# Fitting a minibinder to glutamyl-tRNA amidotransferase

A surface that mixes charged and nonpolar side chains poses a chemical problem: a binder must cover the greasy parts without stranding charges away from water or a partner. This largely helical site on bacterial glutamyl-tRNA amidotransferase sets methionine, valine and alanine among arginine, lysine and aspartate. All structures and binding effects described here, however plausible, are computed rather than measured.

Target sequence: MSDSALKDRIQTAVKEAMRSGDRSRLGVLRLITAAMKQHEVDQRTDLTDDDVIALLSKMVKQRHESIEQYRAASRDDLAEKEEYELTVLQEFLPQPLTDDEVGELIDQAIAESGAESIRDMGKVMGLLKPRLQGRADMGKASAQLKARLNG

Starting binder, 93 residues: MKEARDFIAQLNNLQRELDRAADAGDAEGIRRAGRKWSAINRDFHRRYEELKAKAKREGNAHLFRMLALEIFSLIDYLENYIEFILEKAEANQ

The binder meets the target through its second and third helices. Each round makes one substitution in the binder and compares the variant with the reference, the best design so far.

## Round 1: Tyr48His

Tyr48His sends predicted binding sharply downward. In the reference, Tyr48 on helix 2 lies against target Val41 and Asp42 and hydrogen-bonds to the aspartate. With histidine, the binder has no reliable placement on the target. The smaller, more polar ring probably cannot supply both the packing and the reach of tyrosine.

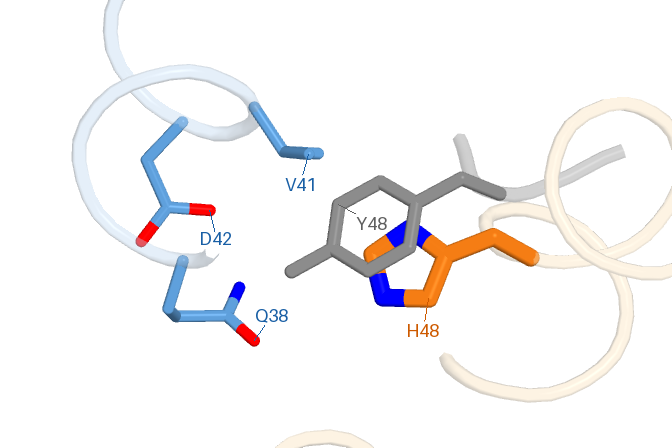
Tyr48His, with the old side chain in gray, the new one in orange, and target Gln38, Val41 and Asp42 in blue. Here and below, any dashes link polar atoms that lie close in one sampled model; the text counts only contacts that most of the models share.

## Round 2: Asn80Leu

Swap in Asn80Leu and the design ends up a weaker predicted binder. Asn80 on helix 3 rests on target Met18, whereas leucine contacts target Val14. Elsewhere, binder Glu49 and Glu87 lose their salt bridges to target Arg44 and Arg19, and binder Asp76 loses its hydrogen bond to target Thr33. Such scattered losses suggest that accommodating leucine shifts the whole interface.

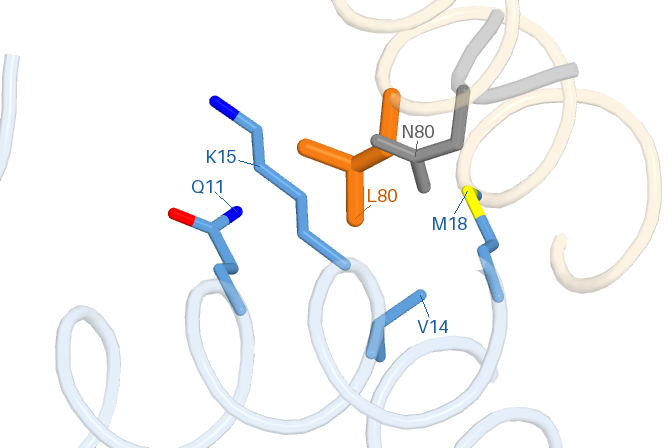
Asn80Leu beside target Gln11, Val14, Lys15 and Met18.

## Round 3: Phe72His

The Phe72His variant is predicted to bind far less tightly than the reference. Phe72 on helix 3 nestles among target Ala34, Lys37, Gln38 and Val41, and the histidine variant yields no trustworthy complex. Lysine and glutamine have polar tips but hydrocarbon stems, so this patch probably offers a nonpolar bed that suits phenylalanine better than a polar ring.

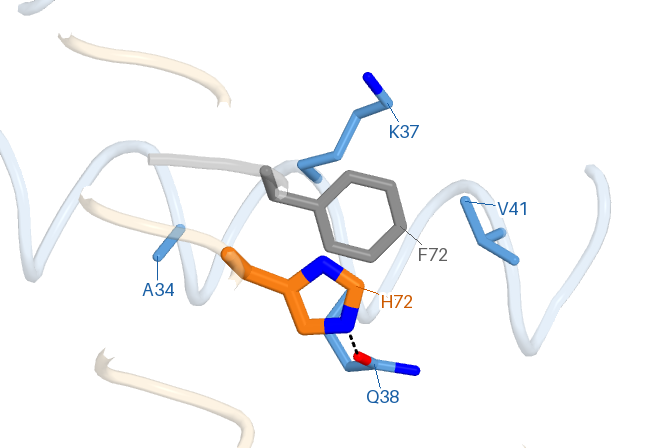
Phe72His beside target Ala34, Lys37, Gln38 and Val41.

## Round 4: Leu69Glu

In the model, Leu69Glu looks like a worse binder than the reference. Leu69 on helix 3 covers target Ala34 and Gln38, which glutamate only grazes. A carboxylate is costly to remove from water and finds no opposite charge on either residue, which may explain the lost packing.

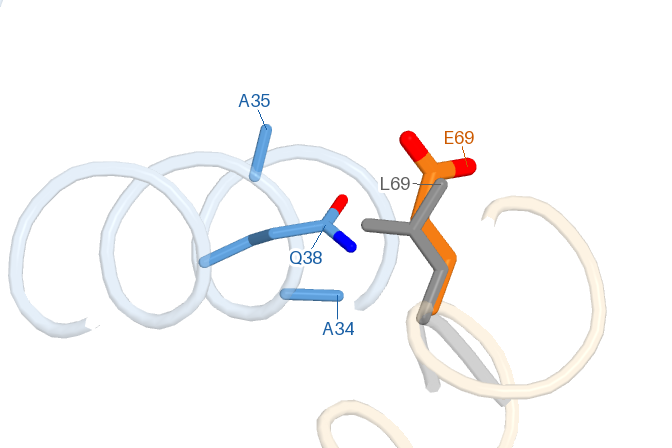
Leu69Glu beside target Ala34, Ala35 and Gln38.

## Round 5: Phe72Lys

The computed effect of Phe72Lys on binding is strongly unfavorable. The ring that lay against target Ala34, Lys37, Gln38 and Val41 is gone, and no dependable arrangement emerges. Lysine lacks a flat face and could bring positive charge near target Lys37. Together with the histidine result, this suggests that the position needs a broad nonpolar side chain.

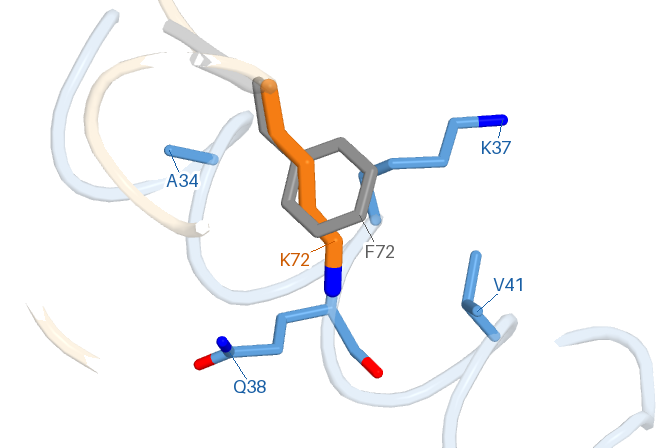
Phe72Lys laid onto the reference's pose, with target Ala34, Lys37, Gln38 and Val41.

## Round 6: Tyr77Ala

Grafting Tyr77Ala onto the reference greatly loosens its predicted grip. Tyr77 on helix 3 spans target Met18, Leu26 and Arg30, while the alanine variant cannot be placed with confidence. A methyl group is presumably too small to cover that surface.

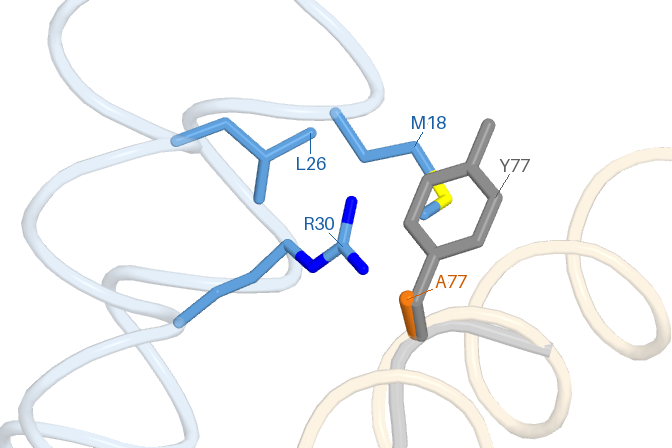
Tyr77Ala laid onto the reference's pose, with target Met18, Leu26 and Arg30.

## Round 7: Glu49Asp

Glu49Asp moves predicted binding upward. Glu49 on helix 2 forms a salt bridge with target Arg44 but also lies close to the negative charge of target Asp42. Aspartate, one methylene shorter, keeps the bridge without that close approach, so the gain probably comes from reduced repulsion. This variant becomes the reference.

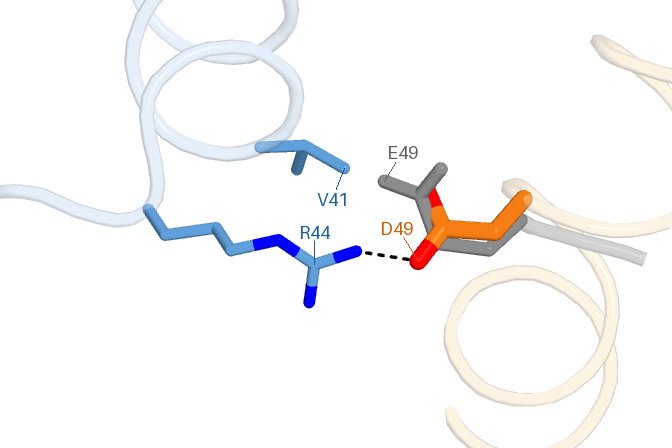
Glu49Asp beside target Val41 and Arg44.

## Round 8: Lys52Thr

With Lys52Thr swapped in, the binder is expected to end up weaker. Lys52 on helix 2 forms a salt bridge with target Asp42, whereas the short, neutral threonine makes no lasting target contact. Binder Arg65 picks up a bridge to the same aspartate, but apparently does not make up for the loss.

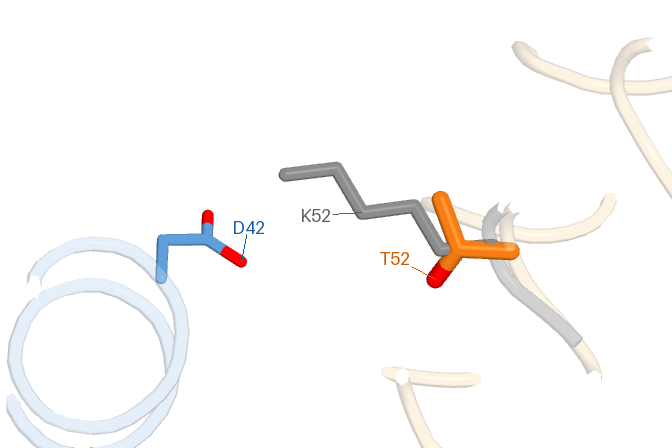
Lys52Thr beside target Asp42.

## Round 9: Leu69Ala

The modelled Leu69Ala complex holds together far less tightly than the reference. Alanine scarcely reaches target Ala34 and Gln38, where leucine packs. Since glutamate also gives up this packing, nonpolar bulk seems to be what matters, although the contacts do not explain why alanine costs more.

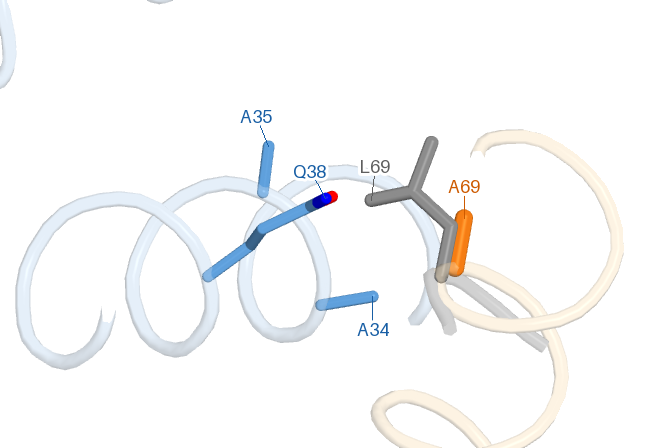
Leu69Ala beside target Ala34, Ala35 and Gln38.

## Round 10: Phe84Asn

The Phe84Asn variant looks like a worse binder than the reference in the prediction. Phe84, toward the end of helix 3, lies across target Met18 and Arg19. Asparagine loses the methionine and only brushes the arginine, probably because a small polar amide cannot replace a ring's packing surface.

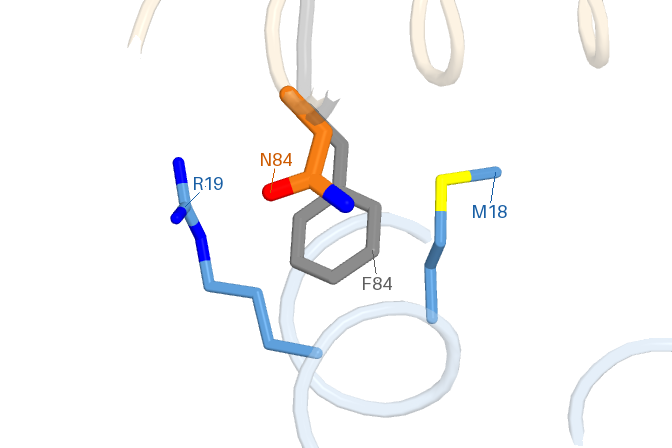
Phe84Asn beside target Met18 and Arg19.

## Round 11: Phe84Tyr

The predicted effect of Phe84Tyr on binding is roughly neutral. Tyrosine covers target Met18 and Arg19 as phenylalanine does. Set beside the asparagine result, this suggests that the ring does the work and the hydroxyl is merely tolerated. The reference keeps Phe84.

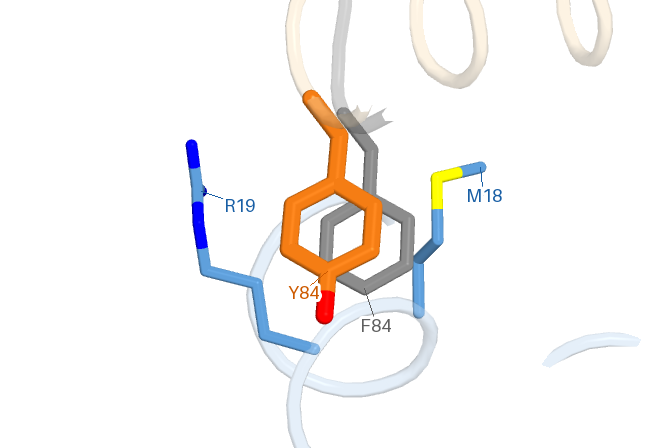
Phe84Tyr beside target Met18 and Arg19.

## Round 12: Ser73Leu

Introducing Ser73Leu loosens the binder's computed grip severely. Ser73 on helix 3 hydrogen-bonds to target Arg30, and with leucine the binder's position becomes uncertain. Leucine's side chain cannot form that bond, and its bulk may crowd the arginine's charged tip.

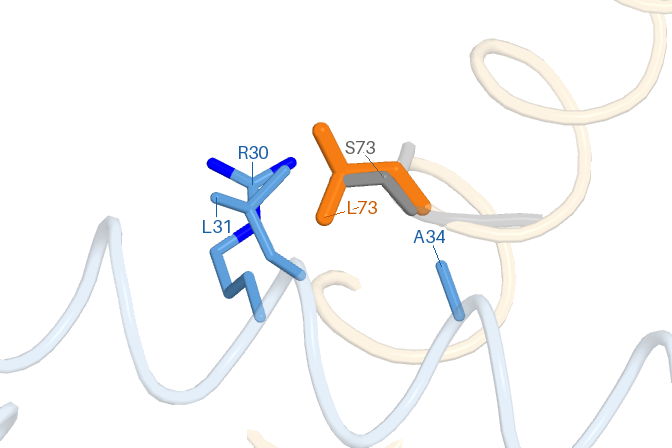
Ser73Leu beside target Arg30, Leu31 and Ala34.

## Round 13: Ser73Asp

For Ser73Asp, the predicted direction of binding is upward. Serine's hydrogen bond to target Arg30 gives way to a salt bridge and packing against the same residue. Binder Tyr77 loses its contact with target Leu26, but the charge pair seems to outweigh this. Leucine, serine and aspartate thus appear to rank by how well they partner the arginine. The new reference carries Asp49 and Asp73.

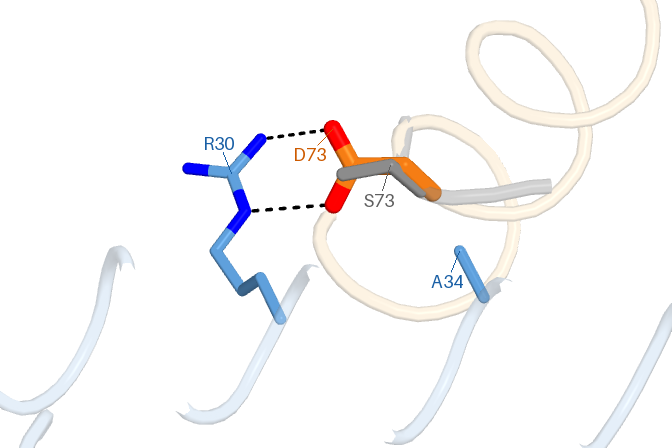
Ser73Asp beside target Arg30 and Ala34.

## Round 14: Asp23Glu

Swap in Asp23Glu and the design is predicted to bind much like the reference. Binder position 23 is on helix 1, where neither side chain keeps up any contact with the target. A change that preserves charge away from the interface presumably has little to act on, and Asp23 stays.

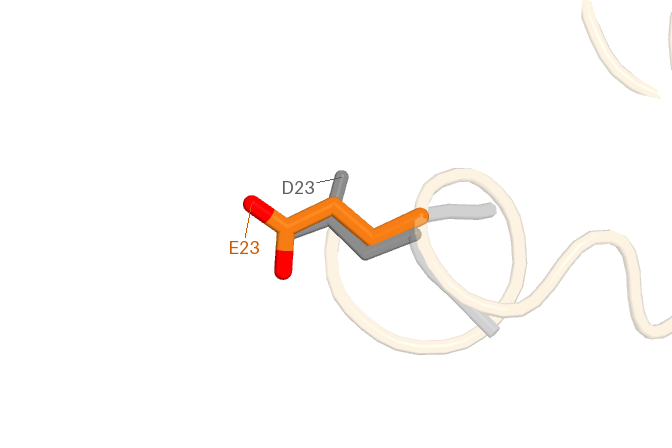
Asp23Glu, with no target residue close enough to be drawn.

## Round 15: Asp76Leu

The Asp76Leu variant is predicted to bind more tightly than the reference. Asp76 on helix 3 hydrogen-bonds to target Thr33 in the starting design, but in the current reference it only skims target Thr33 and Lys37. Leucine packs against both, probably using the threonine's methyl group and the lysine's stem. An underused charge gives way to nonpolar contact, and the substitution is kept.

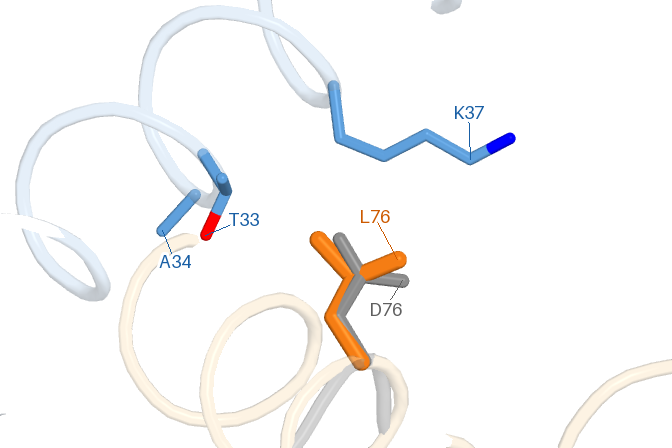
Asp76Leu beside target Thr33, Ala34 and Lys37.

## What this target wants from a binder

The best design overall is Glu49Asp/Ser73Asp/Asp76Leu. Its predicted binding is far better than that of the start, and its interface is modelled with confidence.

Final sequence: MKEARDFIAQLNNLQRELDRAADAGDAEGIRRAGRKWSAINRDFHRRYDELKAKAKREGNAHLFRMLALEIFDLILYLENYIEFILEKAEANQ

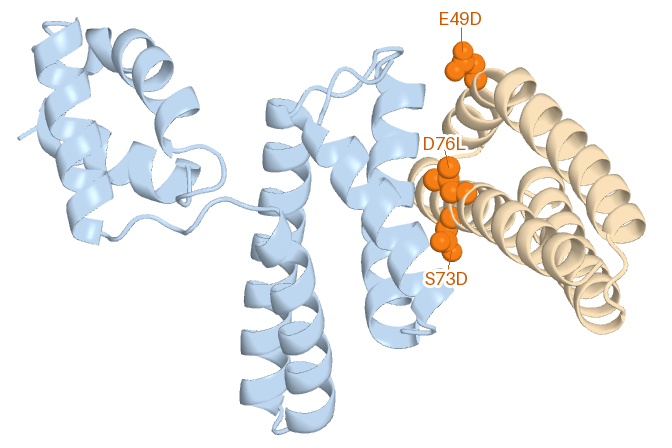
The final complex, with the target in pale blue, the binder in pale orange, and the side chains that differ from the start as orange spheres.

The predictions favor substantial nonpolar side chains along binder helix 3. Leu69, Phe72 and Leu76 cover the target stretch from Thr33 to Val41, while binder Tyr77, Tyr81 and either phenylalanine or tyrosine at 84 gather around target Met18. On helix 2, they favor Tyr48, which combines packing with a hydrogen bond to target Asp42.

Around this packing, they favor opposite charges of suitable reach: binder Asp49, Lys52 and Asp73 pair with target Arg44, Asp42 and Arg30, respectively. Binder Glu83 and Glu87 also bridge to target Lys15 and Arg19, though no substitution tests their contribution.

The predictions disfavor small or polar replacements at binder positions 69, 72, 77 and 84, histidine at 48, loss of the positive charge at 52, and an acid that approaches target Asp42. Added hydrophobicity is favored only where it fits: leucine suits position 76, but not 73, where it removes the arginine's polar partner, or 80, where it appears to unsettle contacts across the interface.